Editing a minibinder against a dynein heavy chain from Mya arenaria

The starting design was a 71-residue minibinder that laid two helices against its target, a sequence from the cytoplasmic-like dynein heavy chain of Mya arenaria, possibly a single domain. All structures and changes in binding described here were computed, and none was measured.

Target sequence: MSKEDKLKLLEEKAEKVATLSKRDMTELKSFGNPPTAIVDVLGATLKLLGEENTDWKNIMYSMSRNDGRSMQDLIADYDPDDVPDDKRAEAKKTLSQYDFEKVNRISVFTAVVYAWAVVAADF

Starting binder: QLRPYENFTPAQRALVRRLEEEYVASGGDPAIRRRIEIVVPAIVERKRERAERRARKRAAEASGGSSSSSQ

Here is the predicted structure of the unmutated complex.
């Protein structure tokens, strides 16, 4: 797949992330002890976005902050040229443990983000 | 033209549209308005920063890193 094809796909996935509702996010935050897949997928996403802390507390903060730097905000502005190769490789390795269908059965929000993150990590 | 935000990508436009829809559905919740007033300038600022970064990269490549003439 060419870089141009990857960029087009990335934009399509980012648009779907941008349309995720507050209810989709609230359902996810109701997990008292989230499944490992959720933490891994959303943690890998934060890594791609330049975050060092991928703990569940920081993931929840990233999803809910209102200062223009939420996970959804930063995904809409993502540029693969800004991501260090080692962070991209770490995220790709984590994401390779999963597939869309299994994530989607746990959390629609996380599955939509996963679809974006897999593309983002493969640059 | 769907919005005055002429240089937004489809994802950025979708993000703003979603917030606007939430604002209307809430009956004008000022917290949502405040979030829109933060998010839109943040998108604009990040686009400006990216444009500046690309301009610096282009200028560096165009100069070839050489400036031997002192005249």
């Amino acid at each position: 797949m060419s870089k141009e094809d990857k960029l087009k796909l990335l934009e399509e996935k980012a648009e779907k992330v941008a349309t995720l509702s507050k209810r989709d996010m609230t359902e996810l935050k109701s997990f008292g002890n989230p499944p490992t897949a959720i933490v891994d997928v959303l943690g890998a996403t934060l890594k791609l976005l330049g975050e060092e802390n991928t703990d569940w507390k920081n993931i929840m903060y990233s999803m809910s902050r209102n200062d223009g730097r939420s996970m959804q905000d930063l995904i809409a502005d993502y540029d693969p040229d800004d991501v260090p190769d080692d962070k991209r490789a770490e995220a790709k390795k984590t994401l390779s443990q999963y597939d869309f269908e299994k994530v989607n059965r746990i959390s629609v929000f996380t599955a939509v983000v996963y679809a974006w993150a897999v593309v983002a990590a493969d640059f | 033209q769907l919005r005055p935000y002429e240089n937004f990508t489809p994802a950025q436009r979708a993000l703003v549209r979603r917030l606007e829809e939430e604002y209307v559905a809430s009956g004008g919740d000022p917290a949502i308005r405040r979030r829109i007033e933060i998010v839109v300038p943040a998108i604009v600022e990040r686009k400006r920063e990216r444009a500046e970064r690309r301009a610096r990269k282009r200028a560096a490549e165009a100069s070839g890193g050489s400036s031997s003439s002192s005249q």

On the binder's first helix, Pro10 and Ala11 sat by the target's Glu11, Gln12 and Leu15 met its helix bearing Asp73 to Asp77, and Arg18 bonded to its backbone. On the second, Arg35 and Ile38 rested against the target's Asn66 and Asp67, while Arg46, Arg50, Arg53 and Arg54 paired with its aspartates 77, 79 and 82. Each candidate carried one binder edit and was compared with the parent, the best design at that point.

Candidate 1. Arg46His replaced an arginine that lay against the target's Leu74, formed a salt bridge with Asp77 and bonded to the Gly68 backbone, despite the like charge of Arg69 nearby. The edit was predicted to weaken affinity. Histidine kept only its contact with Asp77, including a hydrogen bond, and probably lacked the reach and charge to do more.

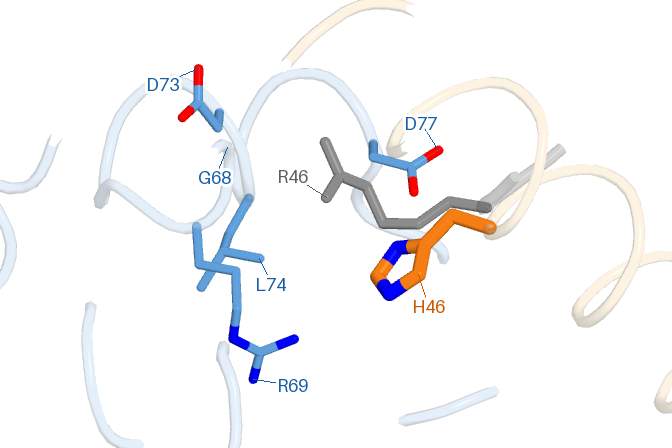
Arg46His near the target's Gly68, Arg69 and Asp77, with the old side chain gray, the new one orange and target residues blue. Each close-up shows one of several predicted models, with close polar atoms joined by dashes; only those that persist from model to model count as bonds in the text.

Candidate 2. Ile38Asn changed a second-helix residue resting against the target's Asp67. What it did, basically, was boost predicted binding, and this candidate became the parent. Asparagine kept that contact and added a hydrogen bond to the target's Asn66 backbone, while the binder's Ala42 settled against Gly68. A small amide likely suited this polar loop better than a hydrocarbon.

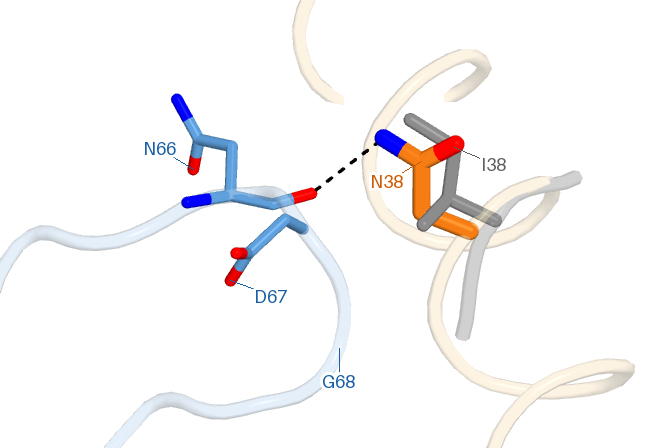
Ile38Asn beside the target's Asn66, Asp67 and Gly68.

Candidate 3. Val39Gln lengthened a second-helix residue that only grazed the target's Gly68 and Asp73. The computed change in binding was negligible, so the parent stayed. Glutamine bonded to Asp73, and the binder's Thr9 and Arg18 gained hydrogen bonds. However, the parent's salt bridge from Arg35 to Asp73 vanished, as did its bond from Gln12 to the target's Ala76 backbone. Gains and losses may have cancelled.

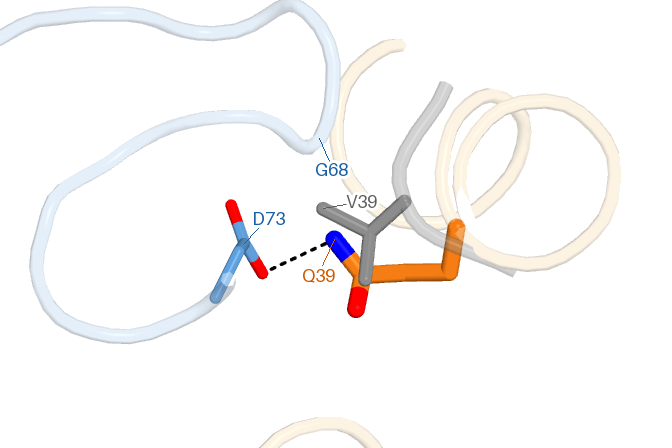
Val39Gln with the target's Gly68 and Asp73.

Candidate 4. Glu22Ser removed a first-helix acid that brushed the target's Ser21 and Lys22. This lowered the expected affinity. Serine made no lasting contact, and the lost negative charge had perhaps been attracting the lysine, which needs no close touch.

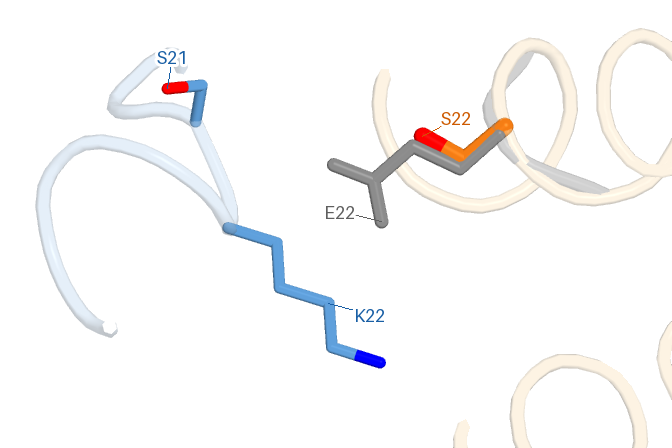
Glu22Ser near the target's Ser21 and Lys22.

Candidate 5. Arg53Phe put an aromatic ring in place of a salt bridge to the target's Asp82. In essence, it reduced modelled binding. Phenylalanine found no steady partner, and the binder's Arg50 also lost its hold on Asp79. An uncharged ring probably had little to offer this acidic patch.

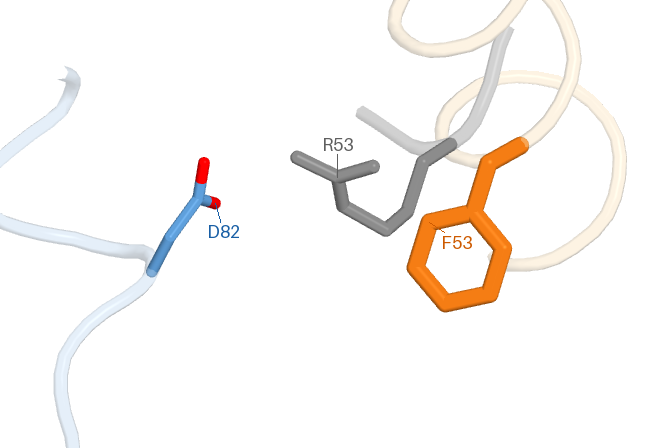
Arg53Phe and the target's Asp82.

Candidate 6. Leu15Ala trimmed a first-helix residue pressed against the target's Asp73. The predicted change in binding was a large decrease. Alanine merely skimmed the target's Ala18, and the binder lost both Gln12's bond to Ala76 and Arg35's bridge to Asp73. Leucine's nonpolar bulk seemed to have supported the contacts around it.

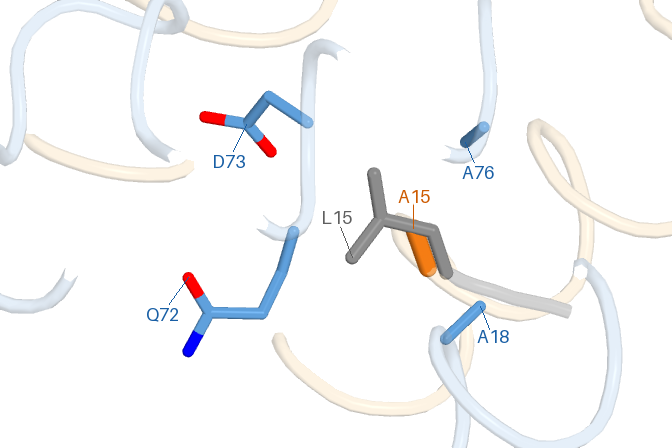
Leu15Ala among the target's Ala18, Gln72, Asp73 and Ala76.

Candidate 7. Glu22Gln swapped the acid near the target's Ser21 and Lys22 for an amide of similar size. Affinity was predicted to weaken. Glutamine actually made closer contact with Lys22, which suggested that charge mattered more here than touch.

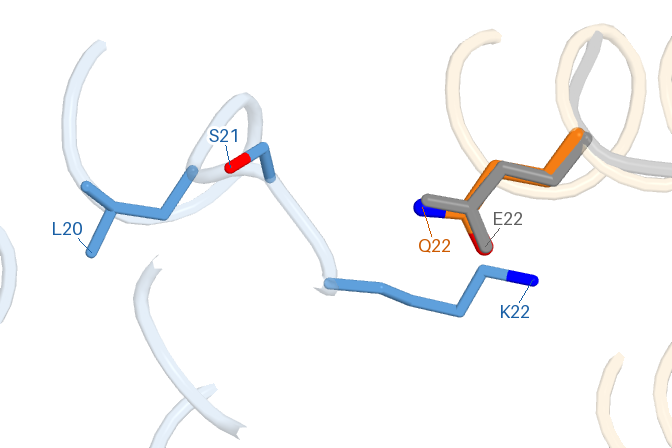
Glu22Gln beside the target's Leu20, Ser21 and Lys22.

Candidate 8. Lys47Asn shortened a second-helix residue in faint contact with the target's Asp77. Its effect was to cut computed binding sharply. Asparagine held no regular contact, and the binder's Gln12 lost its bond to the target's Ala76 backbone. Losing a positive charge near the aspartates may have contributed, but the contacts did not explain so large a drop.

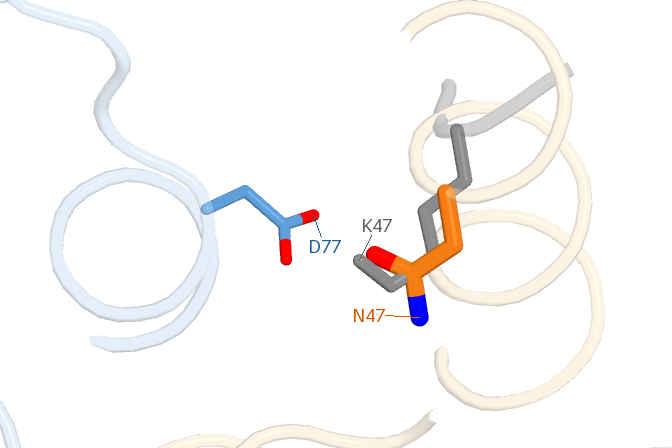
Lys47Asn and the target's Asp77.

Candidate 9. Gln12Tyr replaced a first-helix residue that lay against the target's Ala76 and bonded to both its backbone and Asp77. The modelled change in binding was next to none, and the edit was not kept. Tyrosine spread across Asp73, Ala76 and Asp77, bonding to the Asp73 backbone. The binder's Thr9 bonded to Ala76 and its Leu15 reached Gln72, so one set of contacts apparently replaced another of similar worth.

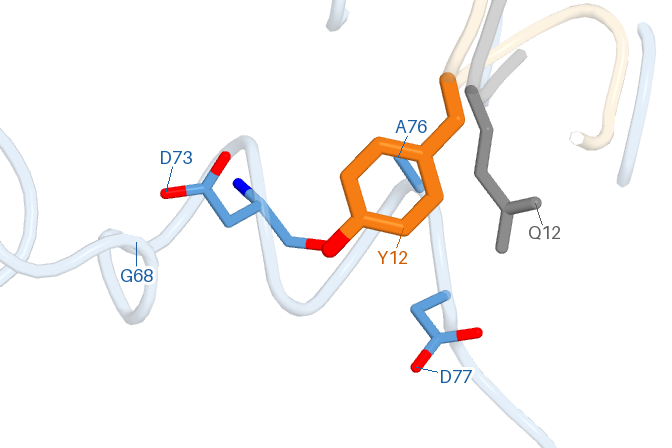
Gln12Tyr with the target's Gly68, Asp73, Ala76 and Asp77.

Candidate 10. Ala11Gln enlarged a residue nestled among the target's Ala14, Glu15 and Ala76, with a backbone hydrogen bond to Glu11. It greatly weakened predicted affinity. The binder could no longer be placed reliably, so new contacts were unknown. Most likely the hollow had no room for glutamine.

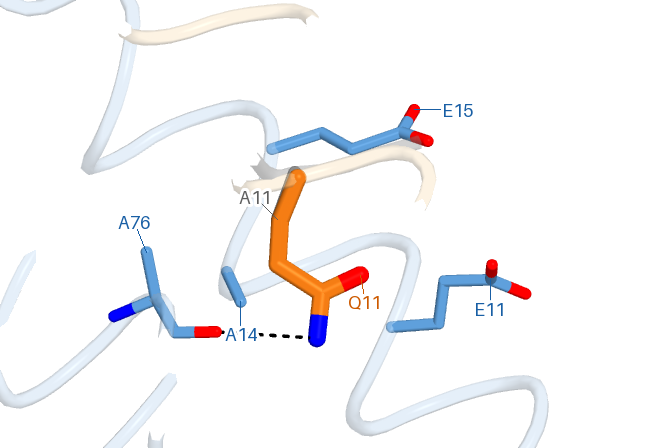
Ala11Gln among the target's Glu11, Ala14, Glu15 and Ala76.

Candidate 11. Glu22His set an imidazole ring where the acid had lightly met the target's Ser21 and Lys22. What this did was reduce expected binding. Histidine formed no stable contact and, like serine and glutamine, offered the lysine no negative charge.

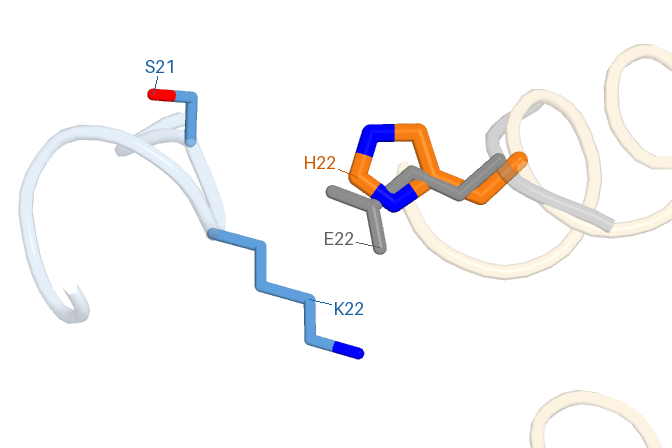
Glu22His near the target's Ser21 and Lys22.

Candidate 12. Leu15Gln made the residue lying against the target's Asp73 polar. The computed change in binding was a decrease, though smaller than with alanine. Glutamine kept the contact and added a hydrogen bond to Asp73, yet the same Gln12 and Arg35 links broke in the binder's interface. Its bulk probably made up only partly for leucine's nonpolar shape.

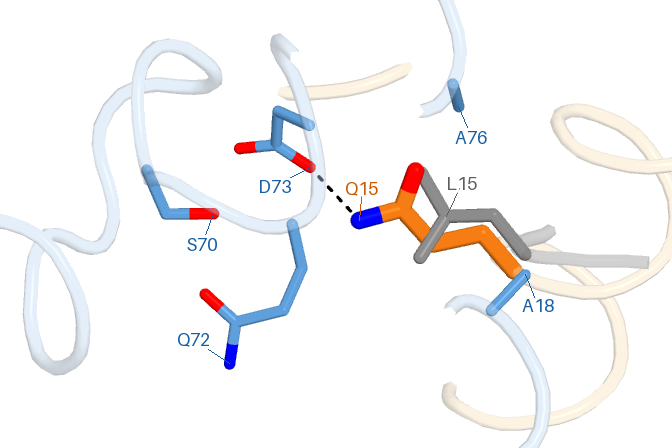
Leu15Gln with the target's Ala18, Ser70, Gln72, Asp73 and Ala76.

Candidate 13. Ala14Ser added a hydroxyl to a first-helix residue just touching the target's Glu15, Ala18 and Thr19. Predicted affinity stayed about as it was, and the parent remained. Serine bonded to Glu15, but such a bond may do little more than replace one to water.

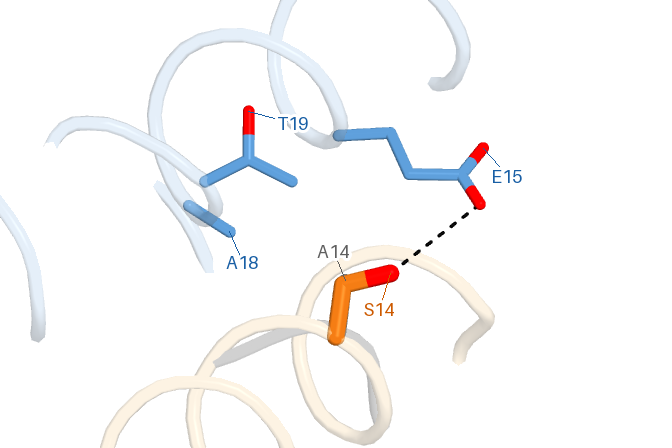
Ala14Ser beside the target's Glu15, Ala18 and Thr19.

Candidate 14. Arg50Tyr removed an arginine that, in the parent, formed salt bridges with the target's Asp77, Asp79 and Asp82 and bonded to the Asp77 backbone. Put simply, it slashed modelled binding. No trustworthy arrangement of the complex emerged. A neutral ring presumably could not stand in for a charge shared among these acids.

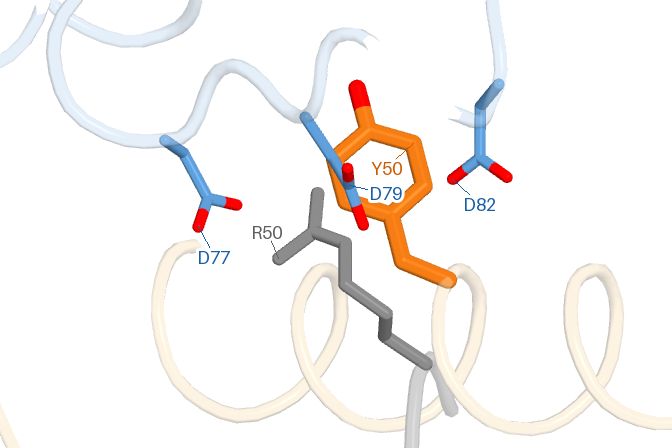
Arg50Tyr with the target's Asp77, Asp79 and Asp82.

Candidate 15. Arg18Pro changed a first-helix residue that rested on the target's Thr19 and bonded to the backbone of Ala18 and Leu20. The expected change in binding was a steep decrease, and the binder's placement became uncertain. Proline cannot donate those hydrogen bonds and tends to disrupt helices, and either could have been responsible.

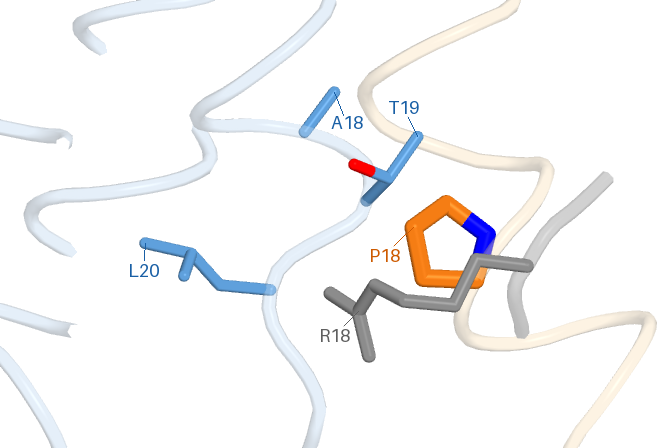
Arg18Pro laid onto the parent's pose, near the target's Ala18, Thr19 and Leu20.

Candidate 16. Glu22Asp shortened the acid at the edge of the target's Ser21 and Lys22. It left predicted affinity roughly unchanged and was not adopted. Aspartate made no persistent contact, and the binder's Arg18 lost its bonds to the target backbone. Still, only this replacement for Glu22 kept the charge and only this one held its ground, supporting an electrostatic explanation.

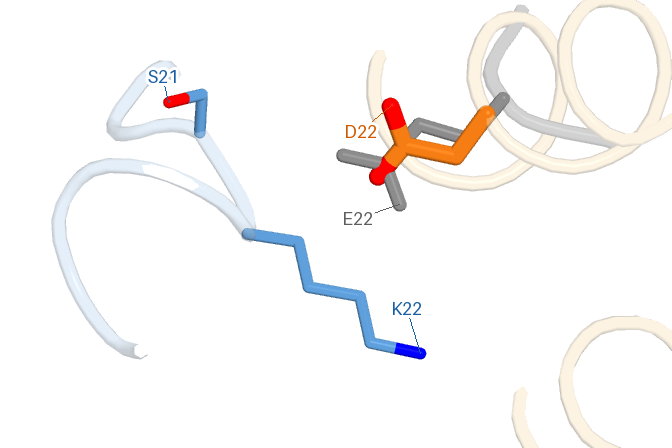
Glu22Asp near the target's Ser21 and Lys22.

Candidate 17. Arg53Ala cut back the second-helix arginine paired with the target's Asp82. What followed was a reduction in computed binding. Alanine had no dependable contact. Since both a small and a large neutral residue fared worse, the missing salt bridge was the likely cause.

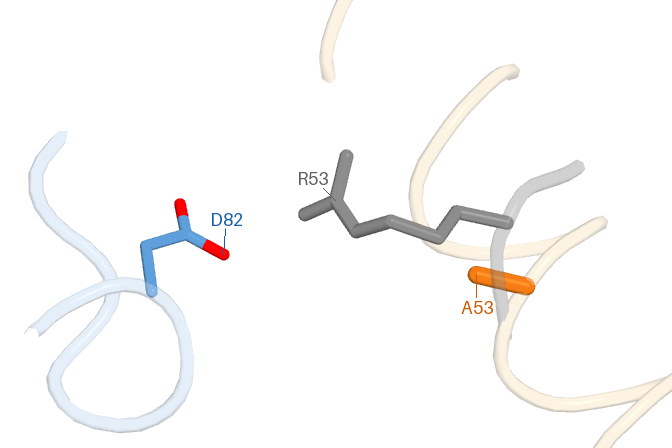
Arg53Ala and the target's Asp82.

Candidate 18. Gln12Ser shrank the residue bonded to the target's Asp77 and Ala76 backbone. The predicted change in binding was an increase, making this candidate the parent. Serine gave up Asp77 but kept the Ala76 bond, and the binder's Thr9 added another to that backbone. Thr9 had done so with tyrosine too, without benefit, so the gain perhaps came from having both bonds with a compact side chain.

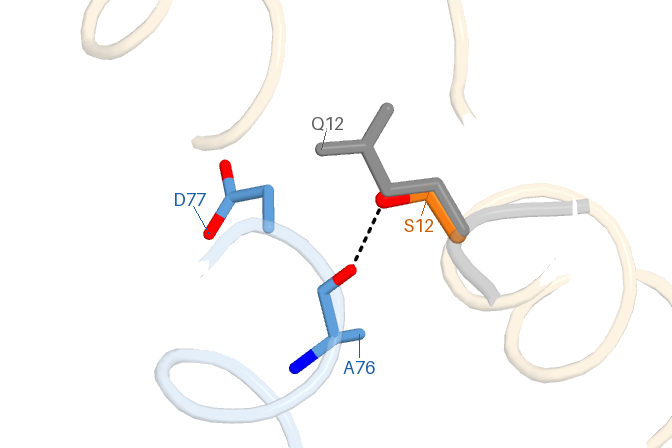
Gln12Ser beside the target's Ala76 and Asp77.

Candidate 19. Ser70Leu altered a residue in the binder's tail that had no regular contact with the target. Expected affinity was essentially unaffected, and the parent stayed. Leucine made no lasting contact either, presumably because it lay too far from the interface.

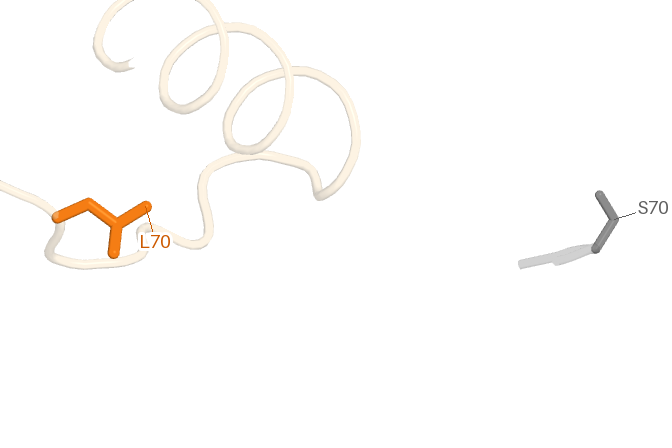
Ser70Leu, with the parent laid onto the new pose and no target residue close enough to draw.

The best design overall was candidate 18, carrying Ile38Asn and Gln12Ser. It was predicted to bind far better than the start, with a confidently modelled interface.

Final binder: QLRPYENFTPASRALVRRLEEEYVASGGDPAIRRRIENVVPAIVERKRERAERRARKRAAEASGGSSSSSQ

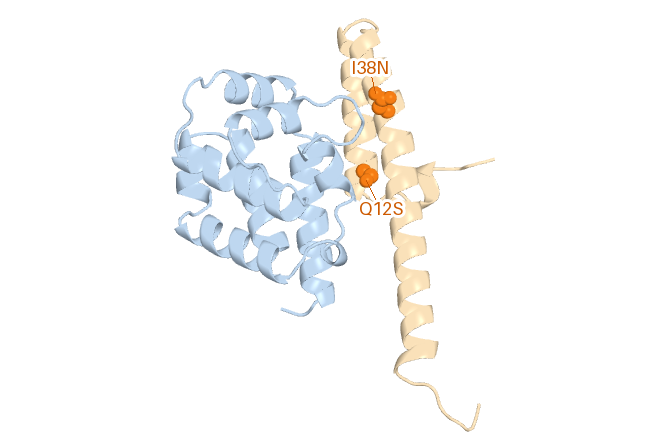
The final complex, with the target pale blue, the binder pale orange and the side chains of Ile38Asn and Gln12Ser as orange spheres.

On the binder's first helix, the predictions favored a tiny residue at 11, leucine's nonpolar bulk at 15, arginine at 18 and an acid at 22, near the target's Lys22. They also favored small polar groups bonding to the target's backbone: serine at 12 for Ala76 and, on the second helix, asparagine at 38 for Asn66. Facing the target's Asp77, Asp79 and Asp82, they favored long, positive side chains at 46, 47, 50 and 53. The binder's Arg35 and Arg54 also formed salt bridges but were never edited.

The predictions argued against removing those charges, crowding position 11, shrinking position 15 or making it polar, and putting proline at 18. Extra side-chain hydrogen bonds to the target's acids, from binder positions 14, 15 or 39, brought no predicted gain.